The target is a carboxypeptidase regulatory-like domain-containing protein from Corallococcus.

Target sequence: MTRPVRERVRTRLSVAIQVVGAVSGRVLTSRVGFLFPDPEQHWEPRLTSDGYHVFVGIPVGNHVVRITAPAHQPLDTAFTVPESPDDSNAVLTFALQPLPLPAIR

Starting antibody Fv, with heavy (H:) and light (L:) chains each numbered sequentially: VH: QVQLKESGPGLVAPSQSLSITCTVSGFSLTRYTISWIRQPPGKGLEWLGVILPTGSASYNSAFLSRLSISKDNSKSQVFLKMNSLQTDDTAIYYCVRNSPDYSDVWGAGTTVTVSS VL: DVLMTQTPLSLPVSLGDQASISCRSSQSFDYEGVEIDVEWYLQKPGQSPQLLIYKVSPRFSGVPDRFSGSGSGTDFTLKINRVEAEDLGLYYCFQSSHDPPTFGGGTKLEIK

In silico complex, binder last:
């Protein structure tokens, strides 16, 4: 049984991240990558049924990340893991710009 | 209960502006993208644009110069504005919630007729 | 824009028949870096569209198993194994793999 994102946020969440296409507005769930600068830290999210990548175990504080998805430009961005996560401070949305369509004639 | 309800003017004269309000309930606009789609009579569905949880909007290029989408998260309302209406803008206008990989909840639609 | 061409435009059937609706795209979705986001919708008379199939083949929650989707490249098909009266209406394919998202022209499933 998959727990809802809100339950995970209340118990042990660092952040829950939704990734969307900036033009289509569609939630991106397939092959979304999160690359962190510290090679020793392999924080791996779980994808929920409502389209959130849920992270646990990221330390409190500011972090940078590279977010990738098929057919979209990578996004280099930042987020904060709060000391007391809740729906207002630990549930985030990032939008990726699409790559140009391949030239088809 | 997740619901979206469009409210629009019904009848609009050519060259005037259209304003439609989509009121949502059962979910937060800070979490979900809202799409706008229309259906002209006897024709298929047309994608107009979206507004993201972040508040950024994107538009179908055919409508870019005259279409504006905005929202008020605290009122649970999304707004569509379209300028310079012509008779071929007559359609049912829908707001639609996007979920992972698909659009899962549609409003009932509001009919807009552009006529002198 | 990617054009989605549906055939047939009208599909008269008897109840219990198998129905098949085709959607062909002007651009392959198997192209490098492109995910296949093809969906099928049913619009019953007097109602807004409802989702049937997403990502080519999975059925949306509550959709009967008589509906099936398939396809790749440029060719996508919705099949209804045994048409029931509640299946009548307008069917649309939809792609969101390429910007902007686009709908097919529609297929009317009706009793002959």
């Amino acid at each position: 049984m998959t727990r809802p994102v809100r339950e995970r946020v209340r118990t042990r969440l660092s952040v829950a991240i939704q990734v969307v296409g900036a033009v289509s507005g569609r939630v991106l769930t397939s092959r979304v990558g999160f690359l962190f600068p510290d090679p020793e830290q392999h924080w791996e999210p779980r994808l929920t049924s409502d389209g959130y990548h849920v992270f646990v175990g990221i330390p409190v504080g500011n972090h940078v990340v590279r977010i990738t998805a098929p057919a979209h430009q990578p996004l280099d961005t930042a987020f904060t893991v709060p000391e007391s996560p809740d729906d207002s401070n630990a549930v985030l949305t990032f939008a990726l710009q699409p790559l140009p369509l391949p030239a088809i004639r | 209960q997740v619901q979206l309800k469009e409210s629009g003017p019904g009848l609009v004269a050519p060259s005037q502006s259209l304003s439609i309000t989509c009121t949502v309930s059962g979910f937060s606009l800070t979490r979900y993208t809202i799409s706008w789609i229309r259906q002209p009579p006897g024709k298929g569905l047309e994608w107009l644009g979206v507004i993201l949880p972040t508040g950024s909007a994107s538009y179908n290029s055919a409508f870019l110069s005259r279409l504006s989408i905005s929202k008020d998260n605290s009122k649970s309302q999304v707004f569509l504005k379209m300028n310079s209406l012509q008779t071929d803008d007559t359609a049912i206008y829908y707001c639609v919630r996007n979920s992972p990989d698909y659009s899962d909840v549609w409003g009932a639609g509001t009919t807009v007729t552009v006529s002198s | 824009d990617v054009l989605m061409t549906q055939t047939p435009l009208s599909l008269p059937v008897s109840l219990g028949d198998q129905a098949s609706i085709s959607c062909r795209s002007s651009q392959s979705f198997d192209y490098e870096g492109v995910e296949i986001d093809v969906e099928w919708y049913l619009q019953k008379p007097g109602q807004s569209p409802q989702l049937l199939i997403y990502k080519v083949s999975p059925r949306f929650s509550g959709v009967p198993d008589r509906f099936s989707g398939s396809g790749s490249g440029t060719d996508f098909t919705l099949k209804i194994n045994r048409v029931e009266a509640e299946d009548l209406g307008l069917y649309y394919c939809f792609q969101s793999s390429h910007d902007p998202p686009t709908f097919g022209g529609g297929t009317k499933l009706e009793i002959k």

All structures and binding effects described here are computed, and none is measured.

## Step 1: L:Asp99

Q: What would you expect L:aspartate 99 to glutamate to do to binding?

A: Probably strengthen it. In CDR-L3, aspartate rests against the target's Val23 and Pro98. Glutamate keeps those contacts and adds hydrogen bonds to Ser24 and the backbone of Val23 and Ser24. Its extra methylene seems to bring the carboxylate within reach of this loop. This design becomes the template, the best so far, on which further substitutions are made.

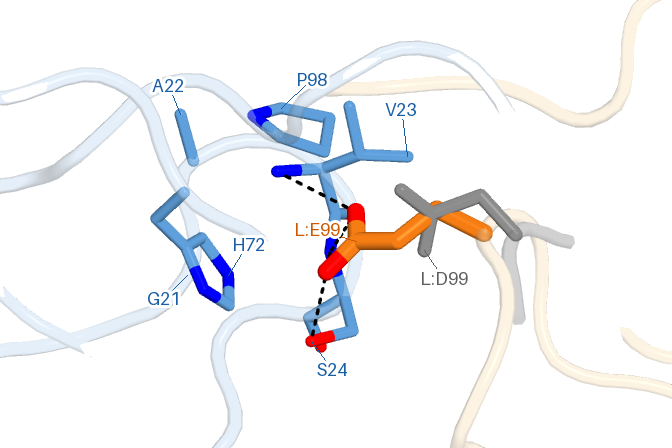
L:aspartate 99 to glutamate, with the old side chain gray, the new one orange, and target residues including Val23, Ser24 and Pro98 blue. Dashes in these pictures mark polar contacts in a single prediction; the text counts only contacts that most of the models share.

## Step 2: H:Thr33

Q: Should I expect H:threonine 33 to leave binding intact when it goes to leucine, or change it?

A: Change it, much for the worse, the prediction says. This CDR-H1 threonine lies against the target's Gly25 and hydrogen-bonds to its backbone. With leucine, the binder cannot be placed reliably. Leucine has no hydroxyl and may be too bulky for so close an approach.

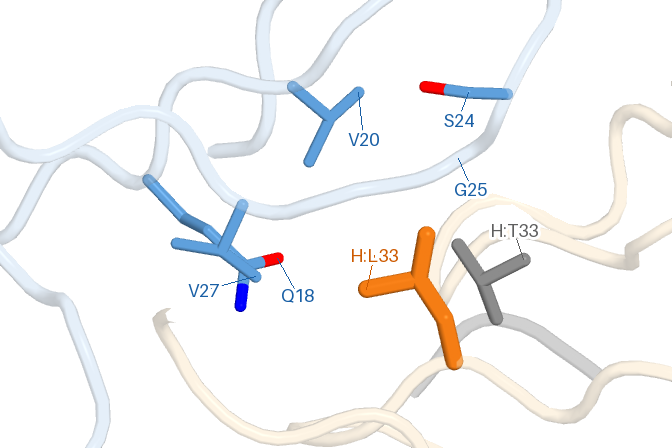
H:threonine 33 to leucine, with target Val20, Ser24, Gly25 and Val27.

## Step 3: H:Thr54 and H:Pro100

Q: Following H:threonine 54 to aspartate and H:proline 100 to phenylalanine, how does the binder compare with the template?

A: It is predicted to bind far worse. The CDR-H2 threonine touches target Thr93, while the CDR-H3 proline nestles against Val27, Asp50 and Gly51. The variant has no dependable modelled position. Either the added charge or the large ring could be responsible.

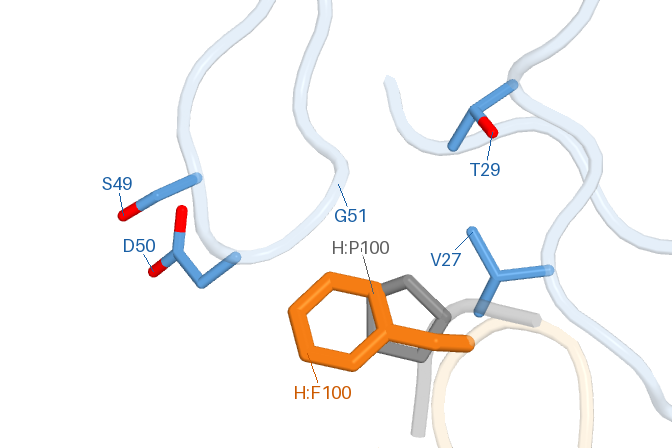
H:proline 100 to phenylalanine, with target Val27, Asp50 and Gly51.

## Step 4: H:Arg31

Q: How does predicted binding shift, if at all, with H:arginine 31 to lysine?

A: It shifts sharply downward. Lysine keeps this CDR-H1 position's backbone hydrogen bond to target Gln18 and forms a salt bridge with Asp87, but loses arginine's contact with Val91. L:Ser96 also loses its hydrogen bond to target Arg26. Positive charge alone is apparently insufficient, and arginine's broad, flat end may fit better.

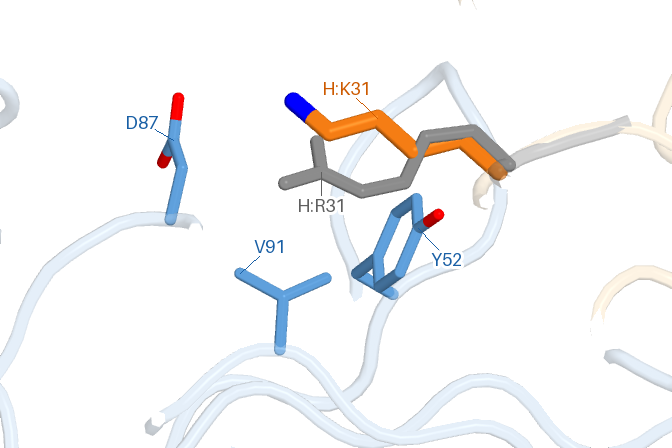
H:arginine 31 to lysine, with target Tyr52, Asp87 and Val91.

## Step 5: L:Tyr31 and L:Glu32

Q: What would you expect from L:tyrosine 31 to phenylalanine with L:glutamate 32 to serine?

A: Probably little change in binding. In CDR-L1, phenylalanine gives up tyrosine's contacts with target Ala71 and Pro102. Serine forms a backbone hydrogen bond to target Arg31, where glutamate has no lasting contact. The bond from L:Ser96 to Arg26 disappears again, which suggests it is dispensable. The template stays.

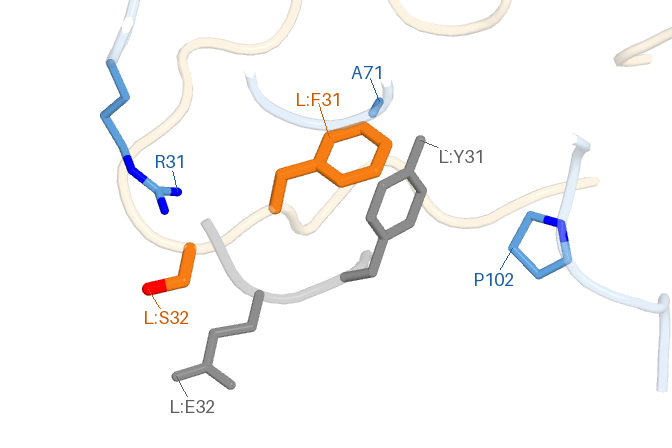
L:tyrosine 31 to phenylalanine and L:glutamate 32 to serine, with target Arg31, Ala71 and Pro102.

## Step 6: H:Thr33 and L:Tyr31

Q: Should I expect H:threonine 33 to serine with L:tyrosine 31 to glycine to leave binding intact?

A: Yes, it is predicted to stay about the same. Serine preserves the close contact and hydrogen bond with target Gly25, consistent with a need for a small hydroxyl side chain. Glycine loses the tyrosine's contacts, while H:Ser58 gains a hydrogen bond to the target's Ala22 backbone. Neither substitution is kept.

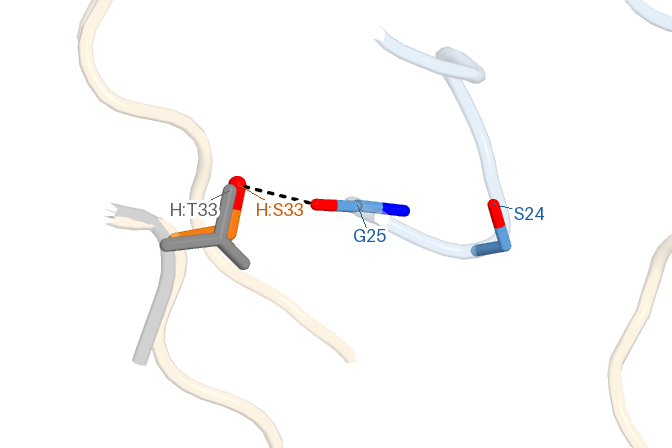
H:threonine 33 to serine, with target Ser24 and Gly25.

## Step 7: H:Asp101

Q: Following H:aspartate 101 to glutamine, how does the binder compare with the template?

A: It is expected to bind comparably. This CDR-H3 aspartate only grazes target Arg26 and Thr29, and glutamine brushes Arg26 alone, so the charge seems to contribute little. L:Glu99 loses its hydrogen bond to Val23 without evident cost. The template is unchanged.

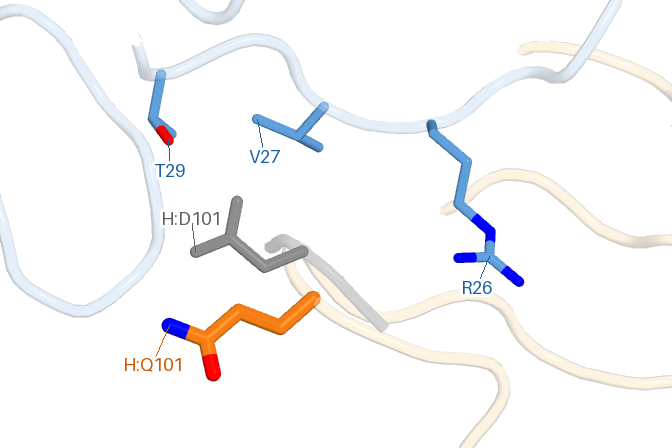
H:aspartate 101 to glutamine, with target Arg26, Val27 and Thr29.

## Step 8: H:Thr54 and H:Asp101

Q: How does predicted binding shift with H:threonine 54 to proline and H:aspartate 101 to glutamate?

A: It falls steeply. Proline still touches target Thr93, glutamate still skims Arg26 and Thr29, and H:Ser58 gains a hydrogen bond to Ala22, so the contacts do not explain the loss. Proline might strain CDR-H2, but this step cannot separate the substitutions.

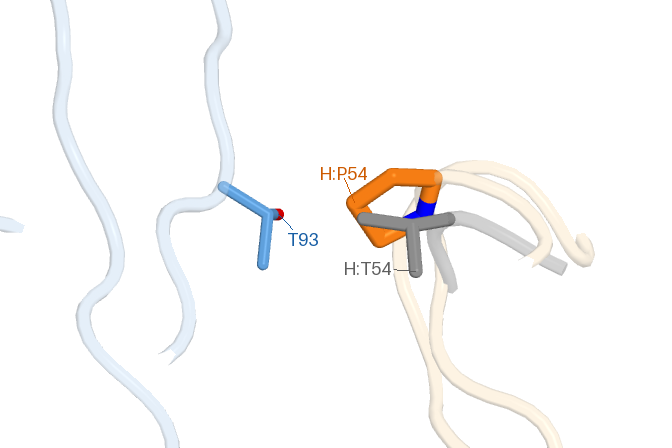
H:threonine 54 to proline, with target Thr93.

## Step 9: L:Glu99

Q: What would you expect L:glutamate 99 to phenylalanine to do to binding?

A: Probably weaken it greatly. The model finds no trustworthy arrangement of the complex. An aromatic ring cannot replace glutamate's hydrogen bonds to target Val23 and Ser24, and it may also crowd their loop.

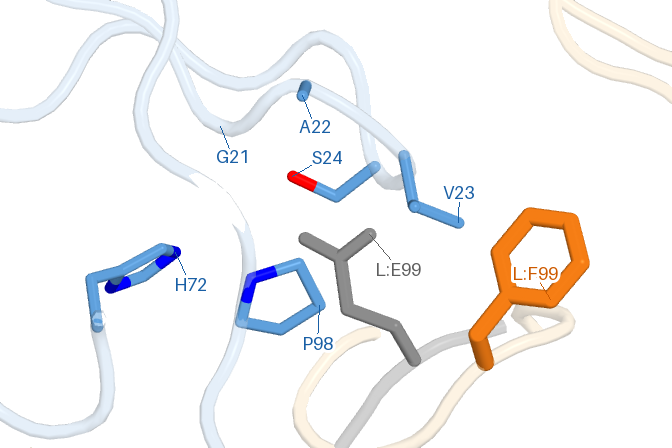
L:glutamate 99 to phenylalanine, with target Val23, Ser24, His72 and Pro98.

## Step 10: H:Pro53 and L:Lys55

Q: Should I expect H:proline 53 to isoleucine with L:lysine 55 to glutamate to change binding?

A: Yes, the prediction is much worse. The CDR-H2 proline sits against target Thr93, whereas the CDR-L2 lysine makes no consistent contact. The variant's placement is too uncertain to read new contacts. Losing proline's rigidity is a plausible cause, though the charge reversal may also matter.

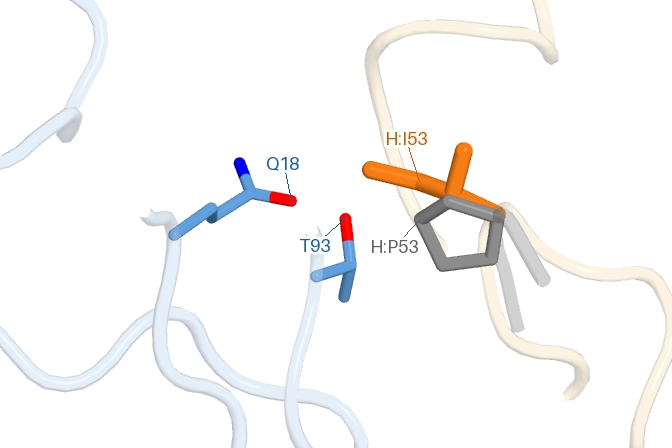
H:proline 53 to isoleucine, with target Gln18 and Thr93.

## Step 11: H:Arg31 and H:Ser58

Q: Following H:arginine 31 to lysine and H:serine 58 to asparagine, how does the binder compare with the template?

A: It is predicted to bind far worse. Lysine keeps the bond to target Gln18 but leans on Tyr52 instead of Val91. In CDR-H2, asparagine trades serine's contact and hydrogen bond with Val23 for a bond to the Ala22 backbone. L:Glu99 loses touch with Pro98, and L:Ser96 loses its bond to Arg26. Lysine is costly alone, so asparagine's share is unclear.

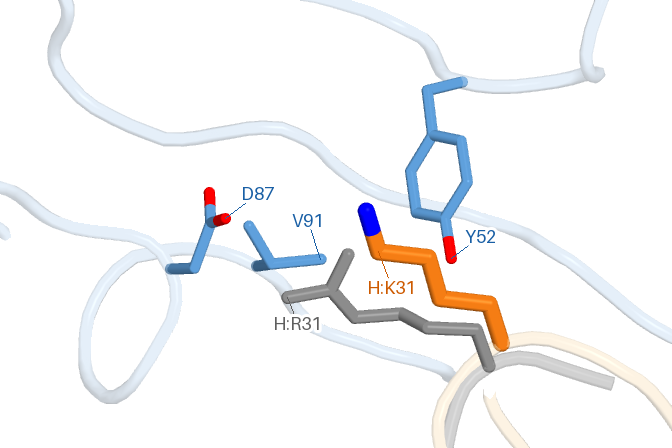
H:arginine 31 to lysine, with target Tyr52, Asp87 and Val91.

## Step 12: H:Ser58 and L:Glu99

Q: How does predicted binding shift with H:serine 58 to aspartate and L:glutamate 99 to aspartate?

A: It drops heavily, and the model cannot settle where the binder sits. Both original residues hydrogen-bond to the target's Val23 backbone. Returning to L:Asp99 undoes the gain of step 1, and a second carboxylate near the same loop could add repulsion.

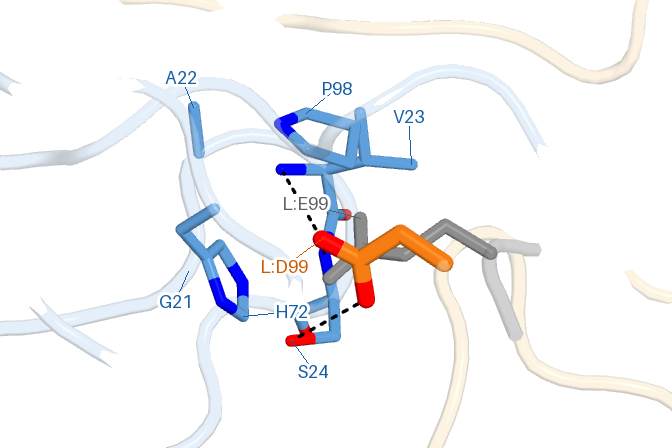
L:glutamate 99 to aspartate, with target Val23, Ser24, His72 and Pro98.

## Step 13: H:Pro53

Q: What would you expect H:proline 53 to histidine to do to binding?

A: Probably weaken it a great deal. Histidine still touches target Thr93, but neighboring H:Thr54 no longer does, and a new bond from H:Ser58 to Ala22 does not compensate. Together with the isoleucine variant, this suggests that compact, rigid proline holds CDR-H2 in shape against the target's strand.

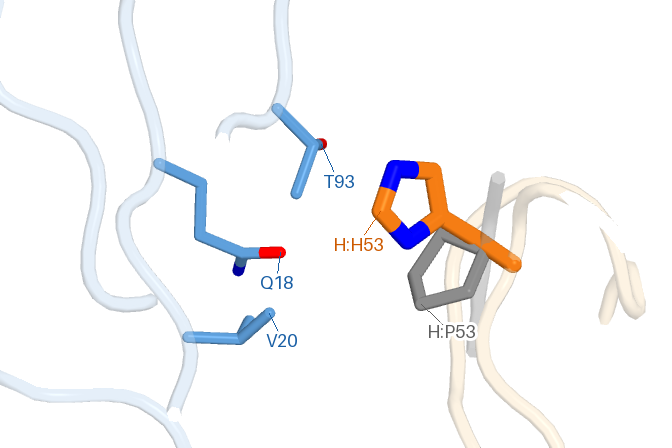
H:proline 53 to histidine, with target Gln18, Val20 and Thr93.

## Step 14: H:Arg31 and L:Glu99

Q: Should I expect H:arginine 31 to lysine with L:glutamate 99 to asparagine to leave binding intact?

A: No, it is predicted to become far weaker. Lysine makes only glancing contact with target Gln18, Tyr52 and Asp87. The shorter, neutral asparagine still touches Val23 and bonds to the Ser24 backbone, but loses glutamate's other hydrogen bonds and its contact with Pro98. Both substitutions may contribute.

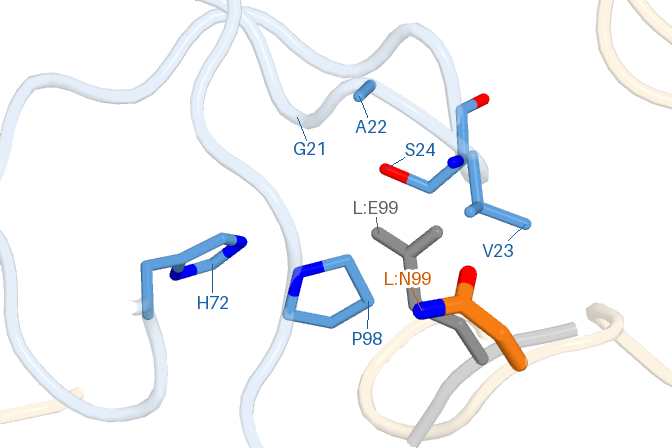
L:glutamate 99 to asparagine, with target Val23, Ser24, His72 and Pro98.

## Step 15: L:Ile36 and L:Ser96

Q: Following L:isoleucine 36 to leucine and L:serine 96 to alanine, how does the binder compare with the template?

A: It is predicted to bind better. In CDR-L3, alanine stays against target Arg26 without serine's hydrogen bond. Neither residue at position 36 holds a target contact, yet L:Phe29 now meets Ala71 and L:Tyr31 meets Pro70, hinting that CDR-L1 settles differently. The credit cannot be divided, and both substitutions enter the template.

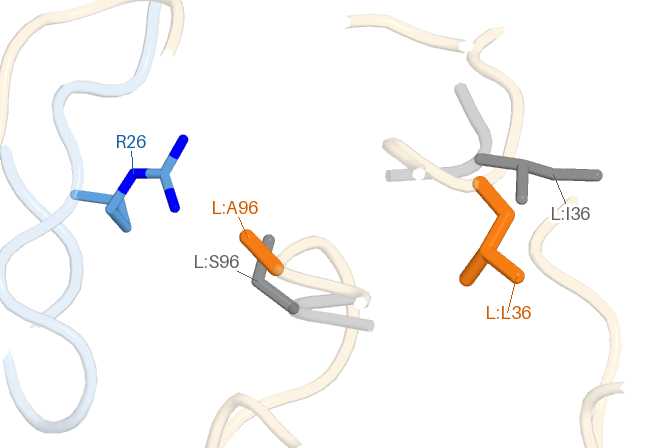
L:serine 96 to alanine and L:isoleucine 36 to leucine, with target Arg26.

## Step 16: H:Asn98 and H:Ser99

Q: How does predicted binding shift with H:asparagine 98 to aspartate and H:serine 99 to threonine?

A: It shifts far downward. In CDR-H3, aspartate stays against target Arg26 and forms a salt bridge with it, but loses asparagine's hydrogen bond to the Ser24 backbone. Threonine, like serine, only brushes Arg26, and H:Ser103 gains a hydrogen bond to it. The contacts give no clear explanation. Burying a charge may cost more than the bridge returns, or threonine may disturb the loop.

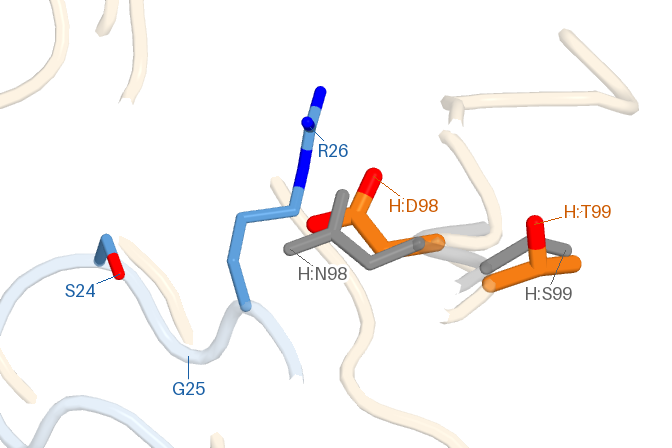
H:asparagine 98 to aspartate and H:serine 99 to threonine, with target Ser24, Gly25 and Arg26.

## Step 17: H:Ser56 and H:Asn98

Q: What would you expect from H:serine 56 to valine with H:asparagine 98 to valine?

A: Probably stronger binding. Position 56 in CDR-H2 has no persistent target contact before or after. H:Val98 lies against target Arg26 and also gives up the Ser24 hydrogen bond, so that bond appears inessential. A nonpolar neighbor may suit Arg26 here, although neither valine is tested alone. Both join the template.

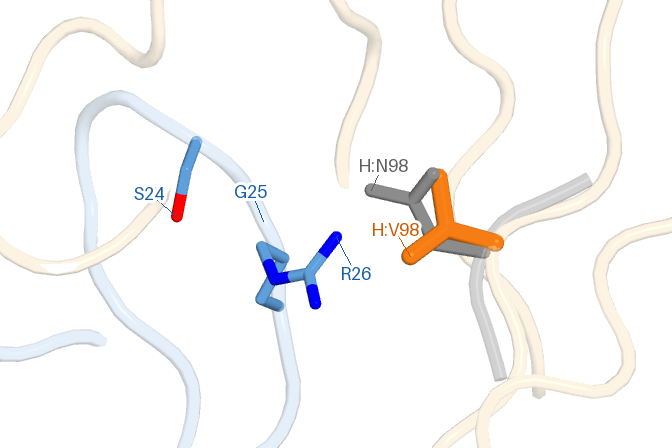
H:asparagine 98 to valine, with target Ser24, Gly25 and Arg26.

## Step 18: L:Val34

Q: Should I expect L:valine 34 to glycine to leave binding intact, or change it?

A: Leave it essentially intact, by the prediction. This CDR-L1 valine has no stable target contact, and glycine just grazes Ala71. L:Gln27 gains contact with target Leu101 and L:Tyr31 with Pro102, without clear benefit. The template stays.

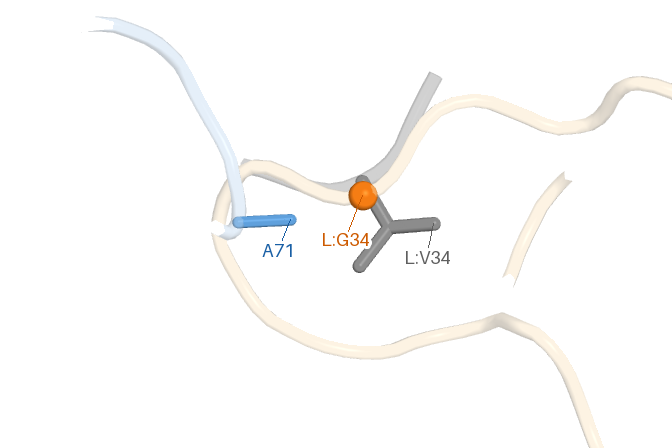
L:valine 34 to glycine, with target Ala71.

## What the target wants

The best design comes from step 17 and carries H:Val56, H:Val98, L:Leu36, L:Ala96 and L:Glu99. It is predicted to bind far better than the starting antibody, with a confidently modelled interface.

Final sequence: VH: QVQLKESGPGLVAPSQSLSITCTVSGFSLTRYTISWIRQPPGKGLEWLGVILPTGVASYNSAFLSRLSISKDNSKSQVFLKMNSLQTDDTAIYYCVRVSPDYSDVWGAGTTVTVSS VL: DVLMTQTPLSLPVSLGDQASISCRSSQSFDYEGVELDVEWYLQKPGQSPQLLIYKVSPRFSGVPDRFSGSGSGTDFTLKINRVEAEDLGLYYCFQASHEPPTFGGGTKLEIK

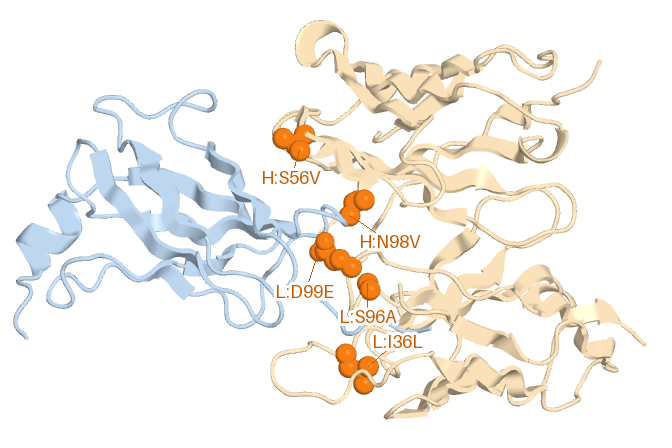
The whole final complex, with the target pale blue, the binder pale orange and the side chains that differ from the start as orange spheres.

The predictions favor a close fit around the target loop from Val23 to Val27. L:99 needs glutamate's reach and hydrogen bonding, which in the final model extends to His72 as well as Val23 and Ser24. H:33 suits a small hydroxyl side chain, threonine or serine, against Gly25. Target Arg26 forms salt bridges with L:Asp37 and L:Glu39 and is flanked by nonpolar H:Val98 and L:Ala96, each introduced as part of a pair.

Along the target's strands, the predictions favor H:Arg31, which meets Gln18, Val91 and the loop residue Asp87, and H:Pro53 against Thr93. H:Thr54, H:Ser58 and H:Pro100 seem worth retaining, though they are only changed alongside other residues. H:101 and L:31, L:32 and L:34 appear more tolerant.

The predictions argue against lysine at H:31, bulky replacements at H:33 or H:53, and shorter or aromatic side chains at L:99. They also caution against trusting an added salt bridge, since the variants that gain one at H:31 or H:98 are expected to bind far worse.